Interviewer: The target is human Thy-1 membrane glycoprotein: QKVTSLTACLVDQSLRLDCRHENTSSSPIQYEFSLTRETKKHVLFGTVGVPEHTYRSRTNFTSKYNMKVLYLSAFTSKDEGTYTCALHHSGHSPPISSQNVTVLRDKLVKC

The starting binder is a nanobody, numbered sequentially along its chain: QVQLVESGGGLVQAGGSLRLSCAASGFTFDDYLMNWFRRAPGKEREFVAAIYSYNGATFYTDSVQGRFTISRDHAKNTVSLQMNSLRPEDTAVYYCAANVYEDGKYKIYWGQGTRVTVSA

The predicted pose of the binder on its target:
């Protein structure tokens, strides 16, 4: 099971993250979106940890066969940083596969 | 003290349905990600479904998507798993779990499990 890419684009005032992955049929897999800013990791969404309070009302999630999509609403420069999509074995850490994307508002393309 | 008690397991014929329940106590319900995991004979425990207590968002492993539904009753502090269109491959002990990621640490509380057997 492998994350093949993580990409970011802007739609309206929301950051959209597209986490593309394989669908190999071994064990069921947990996943997590996180943001690293100033060396600190912030959990945004997923089945591994609970999102930090500041993100609970700002995230919306959709899952497709080979892609997990997270929207982060009201995106501002304070949300700049390195976003990670990670896959985990059930109930355990560390991740078995992950991909990163660095998001800067000035370089973010429209979806 | 966190306690999780599962119920509702049993024997069911393939194609049938079963509803599992998890009674939770000893924590602030909105602070936890509530999960169902399962362990099939000879296999490792695997993720099945999760629900955030604070907003009700749900997640499923691909093999159960569209067949299983996780739900919560905030007033009763219970989480349920409705399992439809059951297959022999769903045979396992099902565990309720409460999951917290705090201060860079991963913490999981487990129930004792309830057995589900799906006959051909």
């Amino acid at each position: 099971q492998k994350v093949t890419s993580l990409t970011a684009c802007l739609v309206d005032q929301s950051l959209r993250l597209d986490c593309r992955h394989e669908n190999t049929s071994s064990s069921p897999i947990q996943y997590e979106f996180s943001l690293t800013r100033e060396t600190k990791k912030h959990v945004l969404f997923g089945t591994v940890g609970v999102p930090e309070h500041t993100y609970r009302s700002r995230t919306n999630f959709t899952s497709k066969y080979n892609m997990k999509v997270l929207y982060l609403s009201a995106f501002t420069s304070k949300d700049e940083g390195t976003y990670t999509c990670a896959l985990h074995h059930s109930g355990h850490s560390p991740p078995i596969s992950s991909q990163n994307v660095t998001v800067l508002r000035d370089k973010l393309v429209k979806c | 003290q966190v306690q999780l008690v599962e119920s509702g397991g049993g024997l069911v014929q393939a194609g049938g349905s079963l509803r599992l329940s998890c009674a939770a106590s000893g924590f602030t319900f909105d602070d936890y990600l509530m999960n169902w995991f399962r362990r099939a004979p000879g296999k490792e425990r695997e993720f099945v479904a999760a629900i955030y207590s604070y907003n009700g968002a749900t997640f499923y492993t691909d093999s159960v998507q569209g067949r299983f539904t996780i739900s919560r009753d905030h007033a009763k502090n219970t989480v349920s798993l409705q399992m439809n269109s059951l297959r022999p491959e769903d045979t396992a002990v099902y565990y309720c779990a409460a999951n917290v990621y705090e201060d860079g640490k991963y913490k999981i509380y487990w129930g004792q499990g309830t057995r589900v057997t799906v006959s051909a």

What is the site like?

Designer: It spans the target's strand residues Gln30, Tyr31, Val43 and Phe45, a loop from Gly46 to Pro51, and Arg56 in a helix, with Pro28 and His92 in other loops. Every structure and outcome here reflects a computed picture of the interface rather than a measurement.

Interviewer: What does Y52F/Y101Q/I108Y do?

Designer: Predicted affinity falls. CDR2 loses a hydroxyl, while CDR3 loses one aromatic ring and gains another. Neither this variant nor the start is placed reliably on the target, so contacts cannot explain the fall.

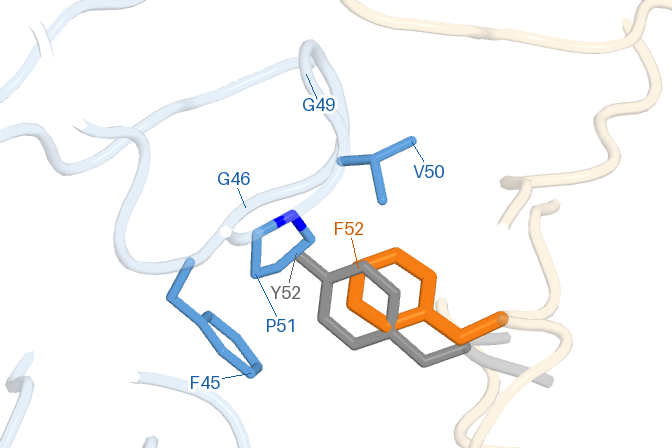
Y52F, with the old side chain gray and the new one orange, and target residues including Phe45 and Pro51 in blue. Here and below, any dashes link polar atoms that lie close in one sampled model; the text follows the consensus of the predictions, so the two can differ.

Interviewer: And L33F/N99T?

Designer: It lowers predicted affinity relative to the start. CDR1 gains a ring and CDR3 a branched threonine, but where they meet the target is uncertain.

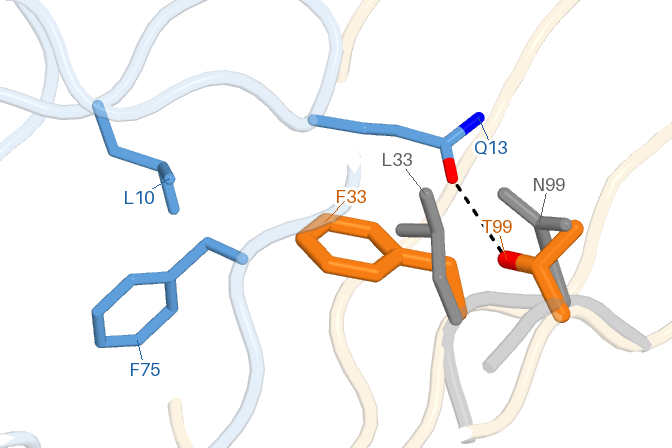
L33F/N99T with target Leu10, Gln13 and Phe75, the old binder overlaid on the new pose.

Interviewer: How about Y52R/Y106T?

Designer: Predicted affinity falls here too. Two binder tyrosines give way to a charged and a small side chain, with no dependable pose to interpret.

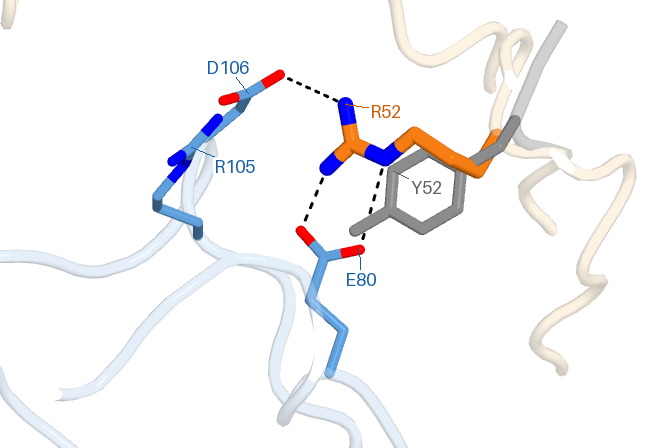
Y52R with target Glu80, Arg105 and Asp106, the old binder overlaid on the new pose.

Interviewer: What comes of N99T/Y101R?

Designer: Predicted affinity holds roughly level, so the start is kept. CDR3 gains a positive charge, and the binder's placement stays unresolved.

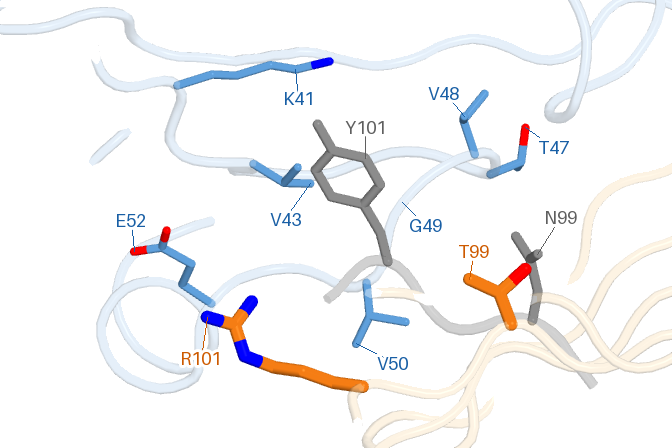
N99T/Y101R with target residues including Lys41, Val48 and Glu52.

Interviewer: And N55R/I108N?

Designer: There is a fall in predicted affinity. CDR2 gains a charge and CDR3 loses a hydrophobic side chain, but the model is too unsure to suggest a cause.

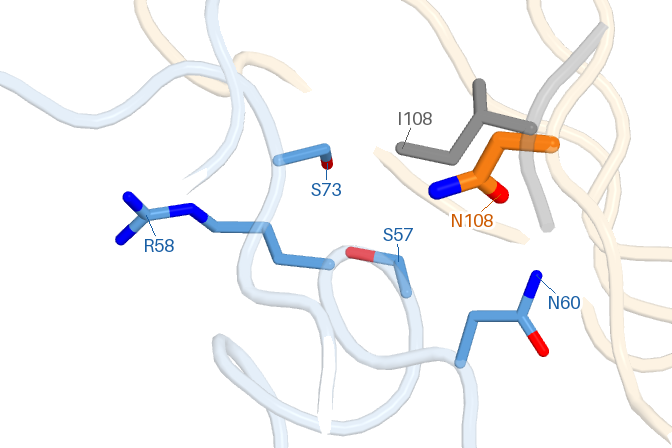
I108N with target Ser57, Arg58, Asn60 and Ser73, the old binder overlaid on the new pose.

Interviewer: What about N99Y/Y106F?

Designer: This variant falls below the start in predicted affinity. It adds a ring and removes a hydroxyl elsewhere in CDR3, without settling into a position.

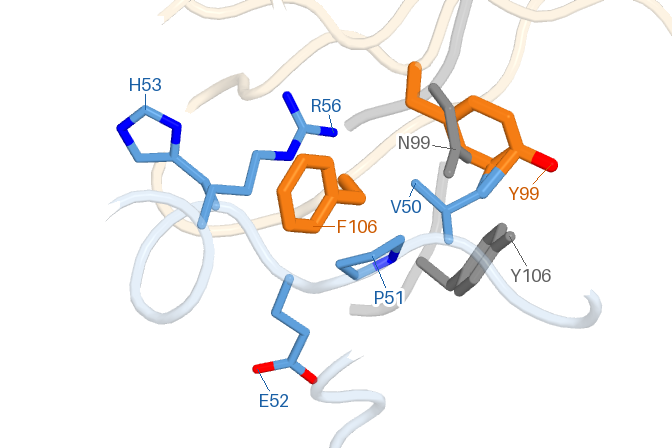
N99Y/Y106F with target Val50 to His53 and Arg56, the old binder overlaid on the new pose.

Interviewer: And Y54E/Y106F?

Designer: Predicted affinity falls, leaving the start as the best design so far. An acid replaces a CDR2 ring alongside the same hydroxyl loss, again without trustworthy contacts.

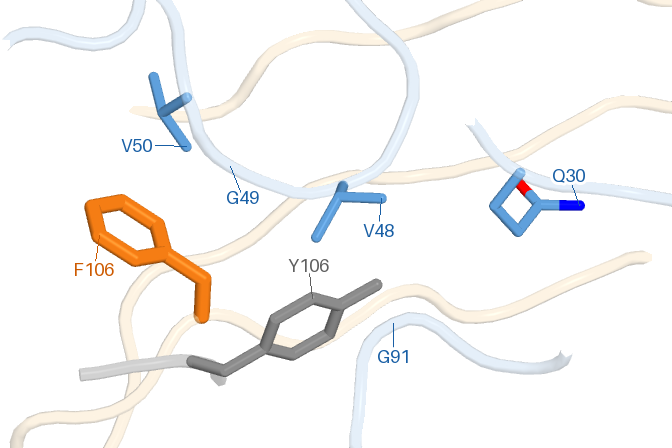
Y106F with target residues including Gln30, Val48 and Val50.

Interviewer: What does N99T/I108Y do?

Designer: Predicted affinity rises sharply, making this the best design so far. The binder now has a well-defined pose. In CDR3, Thr99 grazes target Val48, and Tyr108 lies against target Gly91, whose lack of a side chain may let a ring approach. Each edit appears earlier with other partners and no gain, so they may work together, but neither is tested alone.

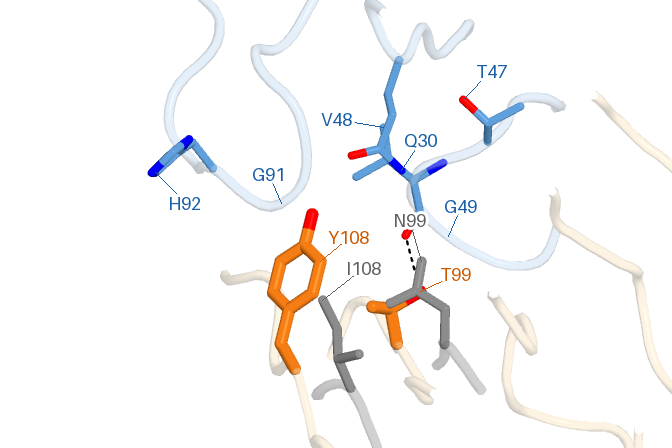
N99T/I108Y with target residues including Val48, Gly91 and His92.

Interviewer: From that design, what about Y32W/L33M/Y54Q?

Designer: Predicted affinity falls steeply, and the pose becomes uncertain. Beforehand, binder Tyr32 brushes target Val50, binder Leu33 rests on the target loop from Thr47 to Gly49, and binder Tyr54 covers target Val50 and Arg56. Disturbing that fit plausibly costs packing, though no single edit can be blamed.

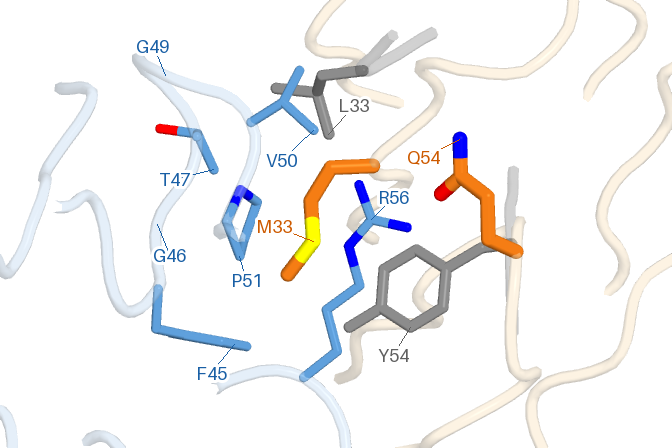
L33M/Y54Q with target residues including Thr47, Val50 and Arg56.

Interviewer: And D30Q/D31Y, in CDR1?

Designer: The result is a large fall in predicted affinity, with no reliable placement. Binder Asp30 only skims target Val50 and Arg56, whereas binder Asp31 hydrogen-bonds to target His53 and forms a salt bridge with that arginine. Removing both acids probably sacrifices a useful charge match.

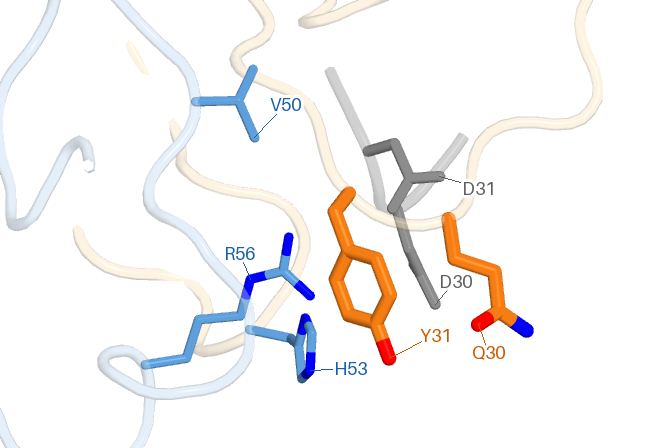
D30Q/D31Y with target Val50, His53 and Arg56.

Interviewer: How does T99N/Y101R/Y106T fare?

Designer: Its predicted affinity falls a long way. Binder Asn99 hydrogen-bonds to the backbone of target Val48, and binder Arg101 trades the tyrosine's packing on target Lys41 and Val43 for a salt bridge with target Glu52. Binder Tyr106, which hydrogen-bonds to target Glu32 and Lys41 and leans on Val48, becomes a threonine with only glancing contacts. Binder Leu33 and Tyr52 also lose packing. The new contacts apparently cannot repay those losses.

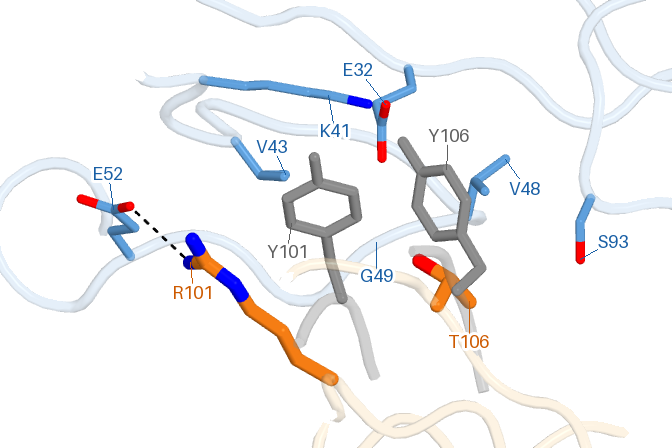
Y101R/Y106T with target residues including Glu32, Lys41 and Glu52.

Interviewer: What about L33I/A57R?

Designer: Predicted affinity rises, and both edits carry forward. Binder Ile33 keeps the leucine's contacts with target Thr47 and Gly49 but exchanges Val48 for Val50. In CDR2, Arg57 reaches target Phe45, where alanine makes no lasting contact; a long side chain with a flat charged tip can suit an aromatic ring. Binder Phe59 also gains target Tyr31, though binder Asp31 loses its salt bridge. Either edit could drive the gain.

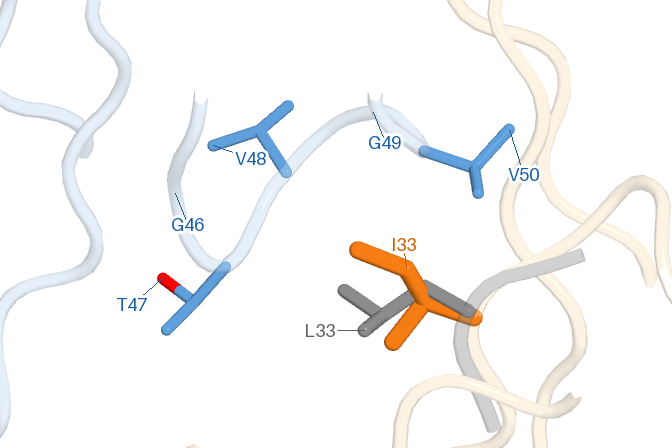
L33I with the target loop from Gly46 to Val50.

Interviewer: And I33L/Y101R/K107Y?

Designer: Predicted affinity falls far below that of the best design so far. The binder's restored Leu33 retains only target Thr47, its Arg101 again pairs with target Glu52, and its position 107 stays out of steady contact. Binder Asp31 regains its salt bridge, but binder Phe37, Tyr52 and Tyr54 lose packing, which may matter more.

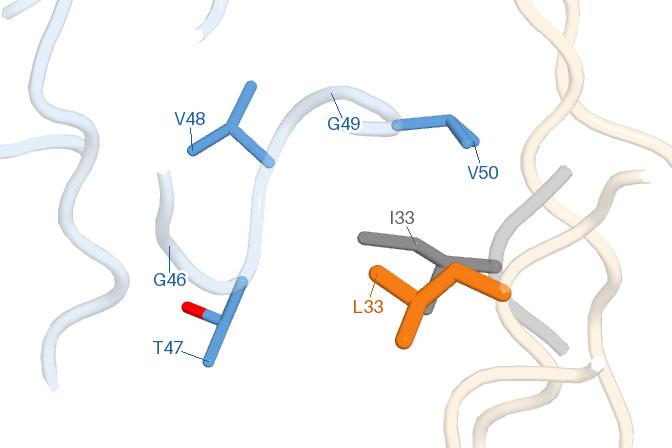
I33L with target residues Gly46 through Val50.

Interviewer: What happens with Y32F/T99M/Y101D?

Designer: It brings a steep fall in predicted affinity. Binder Phe32 grazes target Val50 as the tyrosine does, binder Met99 presses on target Gly49, and binder Asp101 gives up target Lys41 and Val43. The binder's Ile33 and Tyr54 lose contacts along the target loop. Perhaps the longer methionine displaces them, but that edit is not isolated.

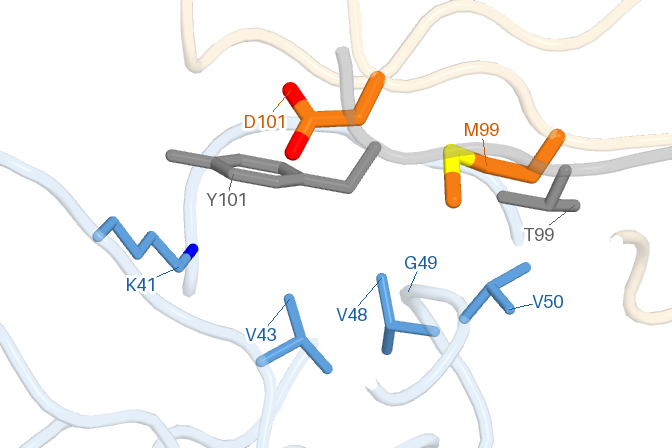
T99M/Y101D with target residues including Lys41, Val43 and Gly49.

Interviewer: And Y54W/Y101D/Y108A?

Designer: Predicted affinity rises, and these edits are kept. Binder Trp54 holds target Val50 and Arg56 and adds Pro51, plausibly because a broader ring suits proline's nonpolar surface. Binder Asp101 just brushes target Val50, and position 108, now alanine, shifts from target Gly91 to His92. Binder Asp31 recovers its salt bridge, while binder Tyr106 loses target Glu32. The credit cannot be divided, but neither 101 nor 108 needs tyrosine in this setting.

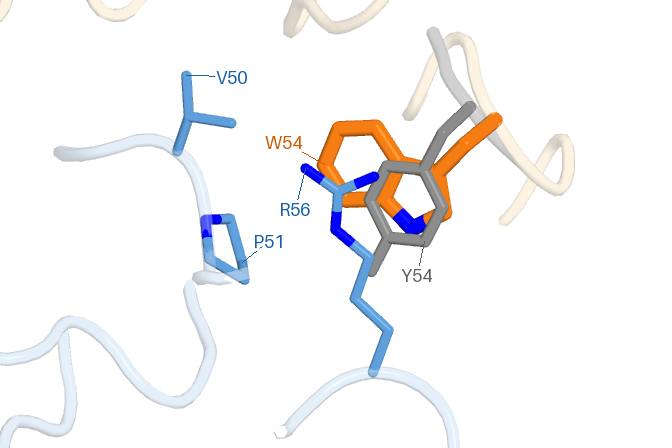
Y54W with target Val50, Pro51 and Arg56.

Interviewer: Which design is best overall?

Designer: That one, carrying L33I/Y54W/A57R/N99T/Y101D/I108A relative to the start. Its modelled interface is confident and its predicted affinity far higher. Its sequence is: QVQLVESGGGLVQAGGSLRLSCAASGFTFDDYIMNWFRRAPGKEREFVAAIYSWNGRTFYTDSVQGRFTISRDHAKNTVSLQMNSLRPEDTAVYYCAATVDEDGKYKAYWGQGTRVTVSA

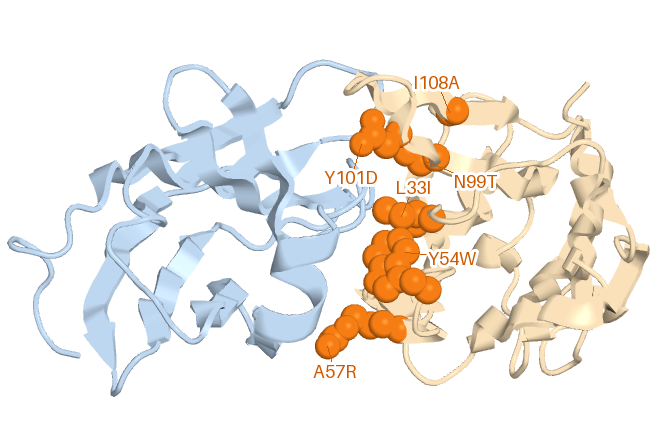
The whole final complex, with the target pale blue, the binder pale orange and side chains that differ from the start as orange spheres.

Interviewer: What does this target want from a binder?

Designer: The predictions favor broad packing over the target's stretch from Phe45 to Pro51. The binder supplies it through aromatics at 52, 54, 59 and 106, a branched hydrophobe at 33 and a long arginine at 57, with an acid at 31 facing target Arg56. Its framework contributes too, with Phe37 and Phe47 on target Gln30, and Glu46 and Thr61 on target Pro28. A compact threonine appears to suit binder position 99, while 101 and 108 can be small.

Since the edits come in groups, the cautions are inferences. The predictions discourage stripping the acids from CDR1, putting long side chains at 99, replacing Tyr106, or making 54 polar and nonaromatic. They also disfavor gaining a salt bridge to target Glu52 at the expense of packing on the central loop.